A nanobody against an enterococcal single-stranded DNA-binding protein

A helical tyrosine stood at the centre of the site on this Enterococcus single-stranded DNA-binding protein, with nonpolar and charged side chains around it. Every structure and every effect on binding described here came from computation, not measurement.

Target sequence: LWFNQYCNLRETTYMRRADLFYQLINELDNLLVNDEFMISDMFKGFVWKKVSKADRLWLGREFLNKVKNNEVKNIKIMEKTSSNKQMYKKI

Starting nanobody, numbered sequentially like the target: QVQLQESGGGLVQAGGSLRLSCAASGSIPGIDRMGWYRQAPGKQRELVAVILDSIPLYADSVKGRFTISRDNAKNTVYLQMDSLRPEDTAVYYCNALMKDGERLDYWGQGTQVTVSS

This is the structural model for those sequences.
Amino acid sequence: LWFNQYCNLRETTYMRRADLFYQLINELDNLLVNDEFMISDMFKGFVWKKVSKADRLWLGREFLNKVKNNEVKNIKIMEKTSSNKQMYKKI
Amino acid sequence: QVQLQESGGGLVQAGGSLRLSCAASGSIPGIDRMGWYRQAPGKQRELVAVILDSIPLYADSVKGRFTISRDNAKNTVYLQMDSLRPEDTAVYYCNALMKDGERLDYWGQGTQVTVSS
Repeated sequence: LWFNQYCNLRETTYMRRADLFYQLINELDNLLVNDEFMISDMFKGFVWKKVSKADRLWLGREFLNKVKNNEVKNIKIMEKTSSNKQMYKKI
Repeated sequence: QVQLQESGGGLVQAGGSLRLSCAASGSIPGIDRMGWYRQAPGKQRELVAVILDSIPLYADSVKGRFTISRDNAKNTVYLQMDSLRPEDTAVYYCNALMKDGERLDYWGQGTQVTVSS
């Protein structure tokens, strides 16, 4: 039963993006206070390499917006790196 | 095991509102996130909104019109649907995604929402 539903539902663009977003949210619980990170640090390298450019951009915008709107708490927006990557800090 | 019971569907005119409820029972601490999906006739089931703790995500088509929320004391997730349109007509399904390594889903039976023009 779950196999048929899982195969259908997990292939839509928005379901994939939701999975990425909440994987990121869950990984934040593994950070210590004052840890600094960029979004790509919160995924295994082989997983991140498979994430499309469009999904990476969407994830970046969505996460930043939720931090700014105080929906994701205890995260400080930091200055971008020299390579223009958005940095964050666990507080 | 998680059991899900939906309620709140019905017939409403365009521009109107409905509130769906989904009461969860069973292995509540094992739930990763809960959400609402919908399926219109001849179309694939699509995600409408999902919530983990107090952090929601919405499909673009409903953003600004629908609000997902959770009452932890009642183990109930709600979908407030405002400014309803005929294209929102569908069977709405509650979903719970489990934390475990297999990422198992549980589904409610579905509740019909019909928006007349």

The tyrosine, Y22, met binder R33 from CDR1 and V50, L52, I55 and L57 from CDR2. Binder R33 and D105 formed salt bridges with target D19 and R10, respectively.

1. Per the model, L52→Y + I55→L + L57→I probably lowered affinity relative to the starting design. Binder Y52 kept contact with target Y22, but in a shifted pose L55 traded target V72 for E71, and I57 lost target E62 and a backbone hydrogen bond to Y22. No single change could be blamed.

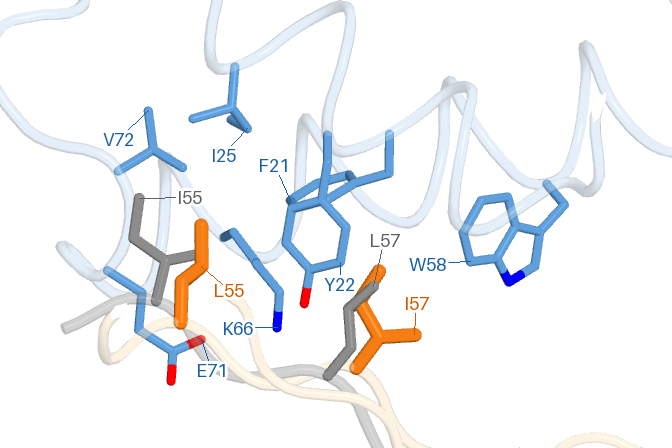
I55→L and L57→I near target F21, Y22, I25 and W58, with old side chains gray, new ones orange and target residues blue. The close-ups each come from a single predicted structure, whose polar contacts are dashed; the text counts only contacts that most of the models share.

2. Y58→F probably made no difference to predicted binding. This CDR2 tyrosine had only grazed target Y14, and phenylalanine made no lasting contact, so the hydroxyl seemed dispensable. The starting design was retained.

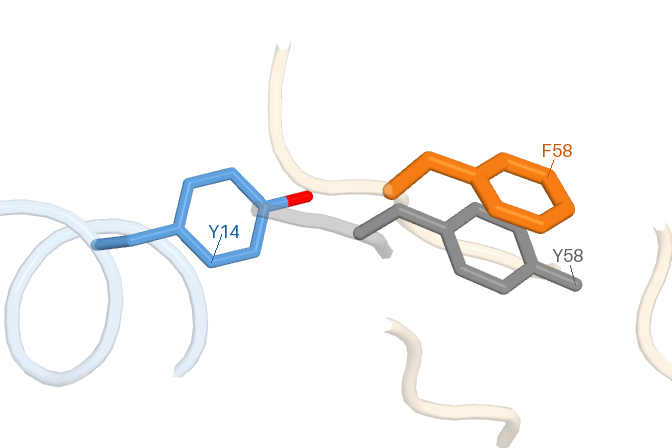
Y58→F beside target Y14.

3. Under R33→P, the modelled interface became weaker. Proline still lay against target Y22, but the salt bridge to target D19 vanished and the pose moved. In this setting, the bridge apparently outweighed the arginine's awkward closeness to target R10.

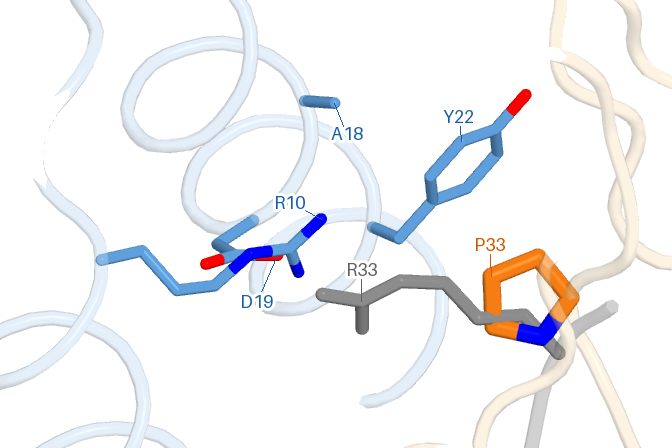
R33→P with target R10, D19 and Y22.

4. The candidate carrying I55→Y was predicted to fall far short of the best design so far. Isoleucine had nestled among target F21, I25, K66 and V72; tyrosine kept only I25 and V72 of these, and the binder shifted. The broad, rigid ring was probably a poor fit.

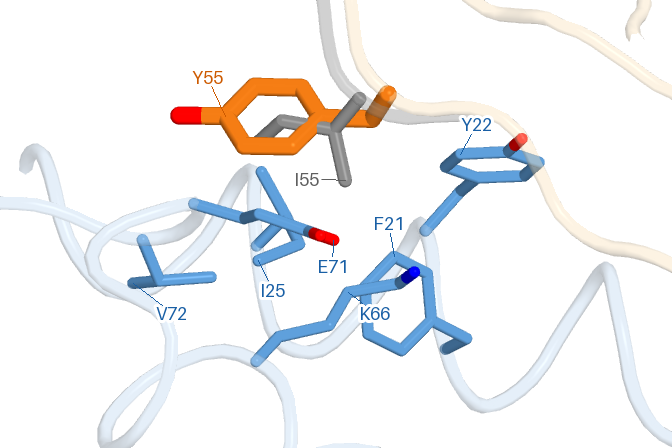
I55→Y among target F21, I25, K66 and V72.

5. Computationally, the I55→Q candidate bound comparably to the best design so far and did not replace it. In an altered pose, glutamine rested against target F21 and Y22 and hydrogen-bonded to target K66 and the E71 backbone. These polar bonds may have repaid the lost packing on target I25 and V72.

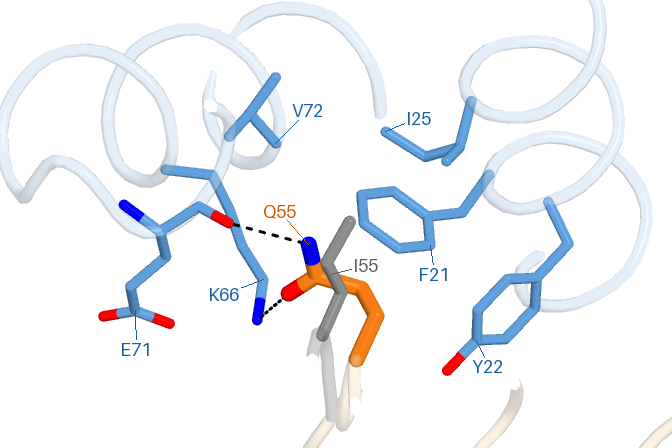
I55→Q with target F21, Y22, K66 and E71.

6. For R33→K + I51→M + A59→L, predicted binding was sharply down. Binder R33 had paired with target D19, while I51 and A59 in CDR2 had only brushed target Y22 and Y14. The candidate yielded no reliable pose, leaving the cause unresolved.

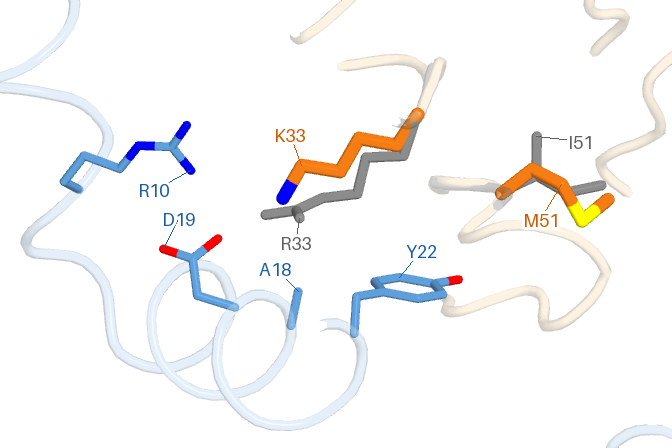
R33→K and I51→M laid onto the earlier pose, near target R10, D19 and Y22.

7. Per the model, L104→P probably did not alter affinity. Neither residue at this CDR3 position touched the target consistently, which may explain why even proline was tolerated. The change was not kept.

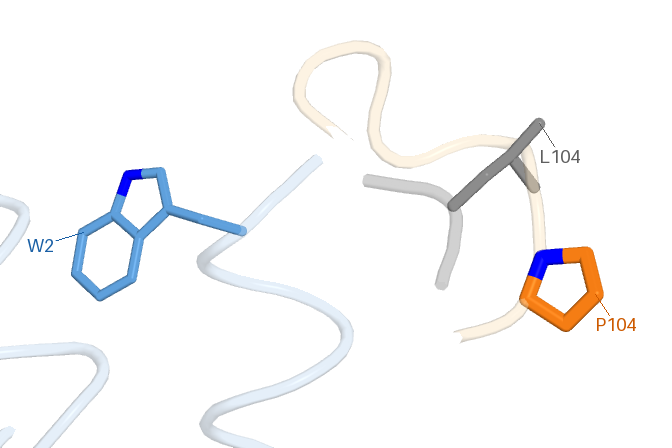
L104→P with target W2.

8. D53→K probably improved binding, by the model's estimate. The CDR2 aspartate had had no regular partner, whereas lysine hydrogen-bonded to target N26 and formed a salt bridge with target D29. A long, positive side chain appeared to suit this acidic edge of the site. The candidate became the best design so far.

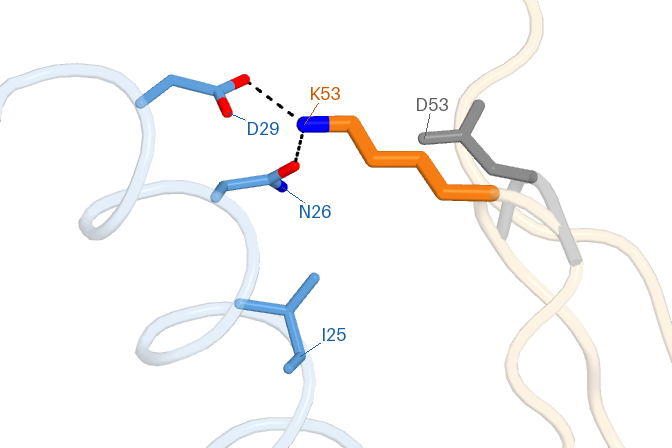
D53→K with target I25, N26 and D29.

9. Under P56→F, the predicted interface became much weaker. The backbone hydrogen bond to target K66 survived, but the pose changed, and binder V50 left target Y22 while framework Y37 left target M15. Proline restricts its backbone and may have been holding CDR2 in shape.

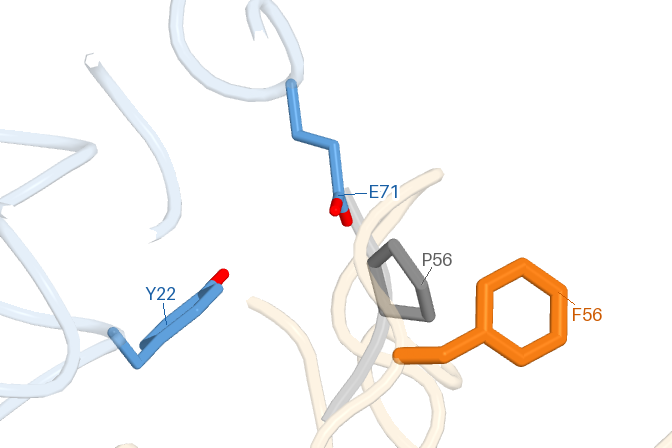
P56→F with target Y22 and E71.

10. In the model, the candidate carrying R33→F + V50→I + I55→W greatly underperformed the best design so far. All three original residues had contacted target Y22, and no dependable pose emerged. Crowding around the tyrosine and loss of the bridge to target D19 were plausible but untested causes.

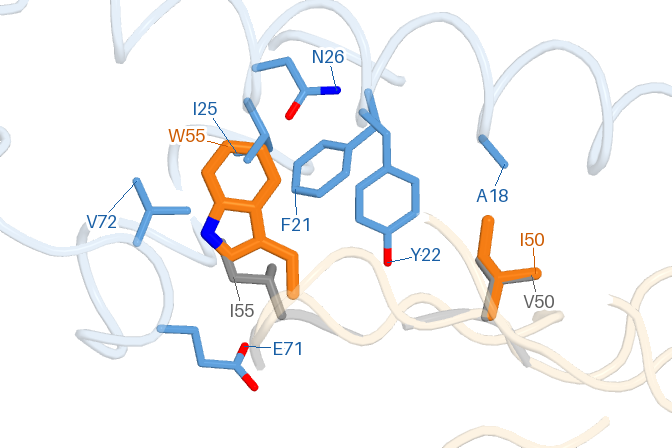
I55→W and V50→I laid onto the earlier pose, around target F21, Y22 and I25.

11. Computationally, the I55→T candidate bound far less favorably than the best design so far. Threonine touched target F21 and Y22 but lost target I25, K66 and V72, and in the displaced pose binder K53 lost its bond to target N26. It was probably too short either to fill the space as isoleucine did or to reach glutamine's polar partners.

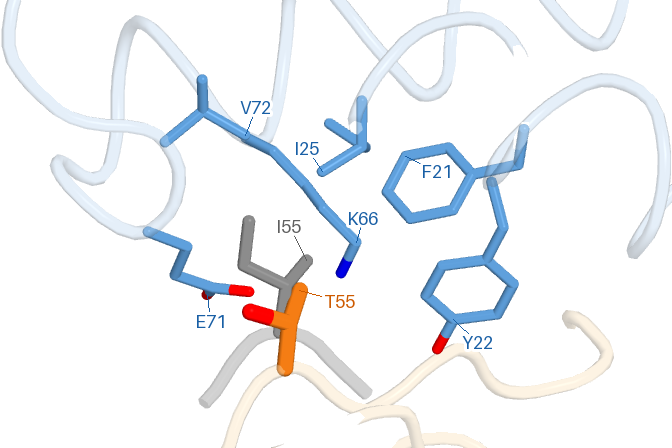
I55→T among target F21, Y22, I25, K66 and V72.

12. The prediction for D32→I + L97→I + R103→K was a steep drop in binding. Binder D32 in CDR1 had skimmed target N26; in CDR3, L97 had skimmed target Q5 and R10, and R103 had leaned on target W2. No credible pose was found, and those modest contacts did not explain so large a loss.

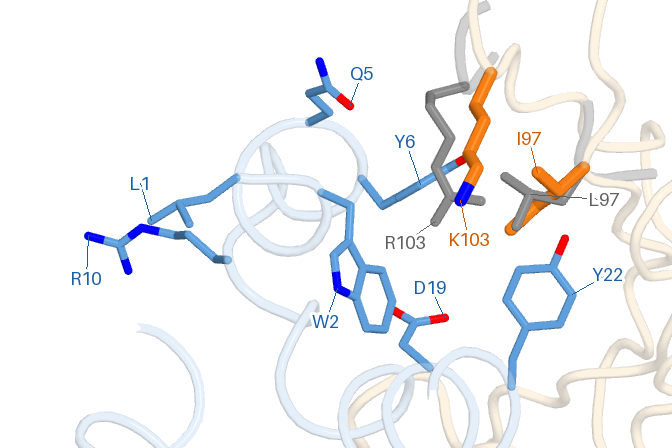
R103→K and L97→I laid onto the earlier pose, near target W2, Q5 and R10.

13. Per the model, L52→H + K99→F + D105→E probably boosted affinity. Where leucine had touched only target Y22, histidine added packing on target I25 and N26 and a hydrogen bond to N26. The pose shifted, and CDR3 position 105 gave up target Q5 and R10 for a salt bridge with R16, packing on L9 and a backbone bond with C7. Binder position 99 stayed clear of the target. The gain could not be apportioned, and all three changes were carried forward.

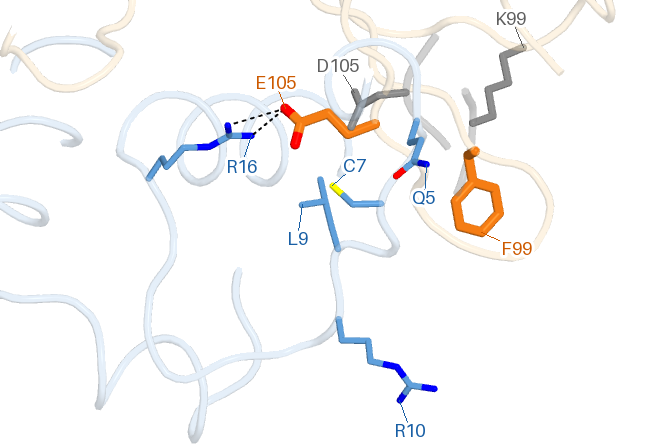
D105→E and K99→F with target Q5, C7, L9, R10 and R16.

14. E102→G probably left predicted binding unchanged and was set aside. Glycine gave up this CDR3 glutamate's hydrogen bond to target N8, and as the pose moved, binder E105 lost its backbone bond with target C7. Neither bond seemed essential.

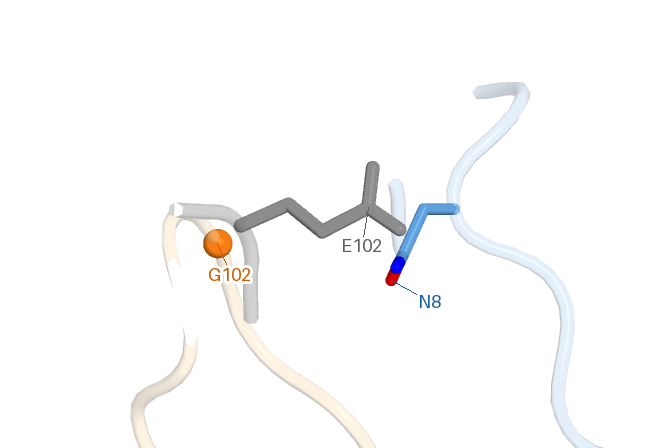
E102→G beside target N8.

15. Under R33→P, now made on the best design so far, the modelled interface became stronger. The arginine's bonds to target D19 and the A18 backbone went, as did its proximity to positively charged target R16. Proline stayed on target Y22, and binder V50 and K53 gained packing on target Y22 and I25, respectively. Binder R103 paired with D19 in this design, though it too lay near R16. The same change had been unfavorable in candidate 3, so the intervening changes and new pose had probably made R33 expendable. The proline was kept.

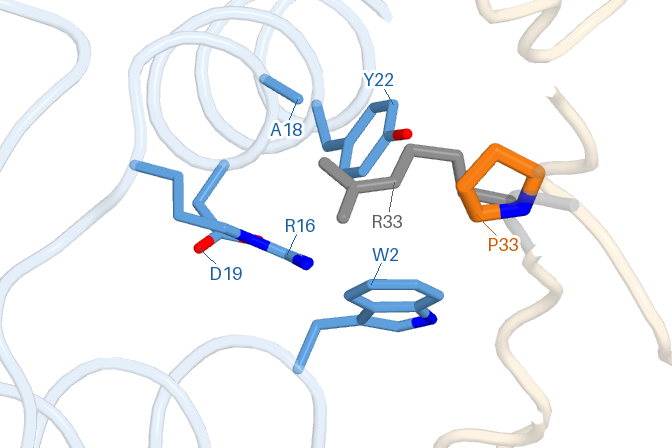
R33→P with target R16, A18, D19 and Y22.

16. The candidate carrying L57→I was predicted to underperform the best design so far. Isoleucine retained target F21, W58 and K66 but lost E62, as it had in candidate 1. Branching closer to the backbone probably fitted this recess less well, and a regained bond from binder K53 to target N26 did not compensate.

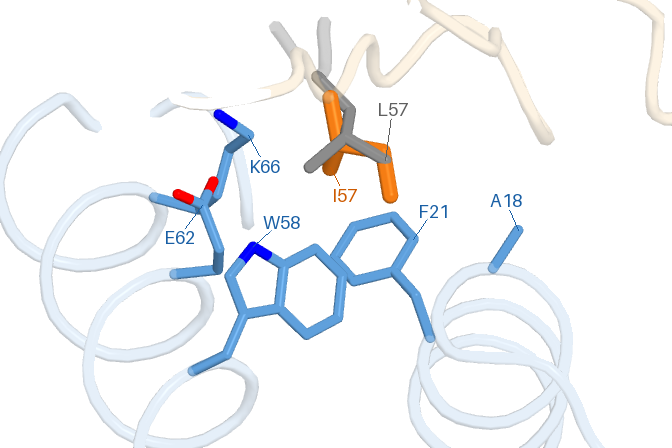
L57→I with target F21, W58, E62 and K66.

17. Computationally, the P56→R candidate bound less favorably than the best design so far. Arginine kept the backbone hydrogen bond to target K66 and added one to target E71, but proline's packing on E71 was lost, along with that of binder K53 on target I25. As with phenylalanine, losing proline's constraint on the loop may have been the cost.

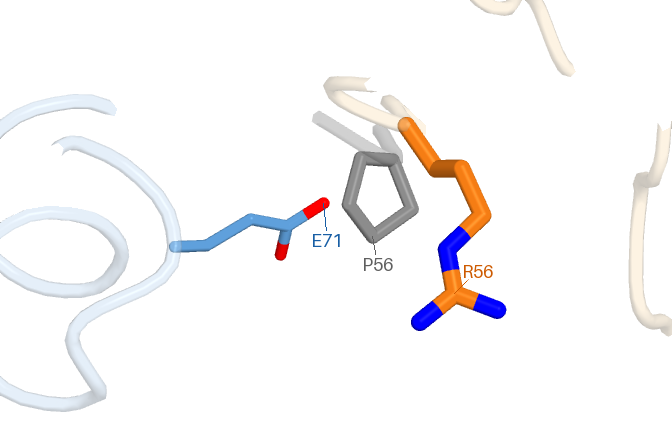
P56→R beside target E71.

The best design overall was candidate 15, carrying R33→P + L52→H + D53→K + K99→F + D105→E. It was predicted to bind far better than the starting nanobody, with a confidently modelled interface.

Final sequence: QVQLQESGGGLVQAGGSLRLSCAASGSIPGIDPMGWYRQAPGKQRELVAVIHKSIPLYADSVKGRFTISRDNAKNTVYLQMDSLRPEDTAVYYCNALMFDGERLEYWGQGTQVTVSS

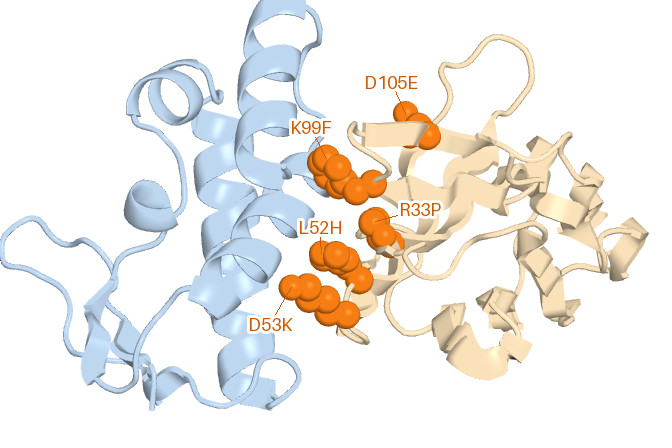
The final complex, with the target pale blue, the binder pale orange and side chains that differ from the start as orange spheres.

The predictions favored an interface carried largely by CDR2, with binder P33, V50, H52 and L97 gathered on target Y22. Binder position 55 was served by isoleucine against target F21, I25, K66 and V72, with glutamine a comparable alternative. Proline was preferred at 56, and leucine at 57 against target F21, W58 and E62. Around this core, the favored design set complementary charges: binder K53 against target D29, R103 against D19, E105 against R16 and framework K63 against E62. Of these, only K53 was tested alone; H52 and E105 arrived as part of a group.

The predictions argued against tyrosine or threonine at binder position 55, phenylalanine or arginine at 56, and isoleucine at 57. They favored proline at 33 only in the later design, in which another arginine could pair with target D19.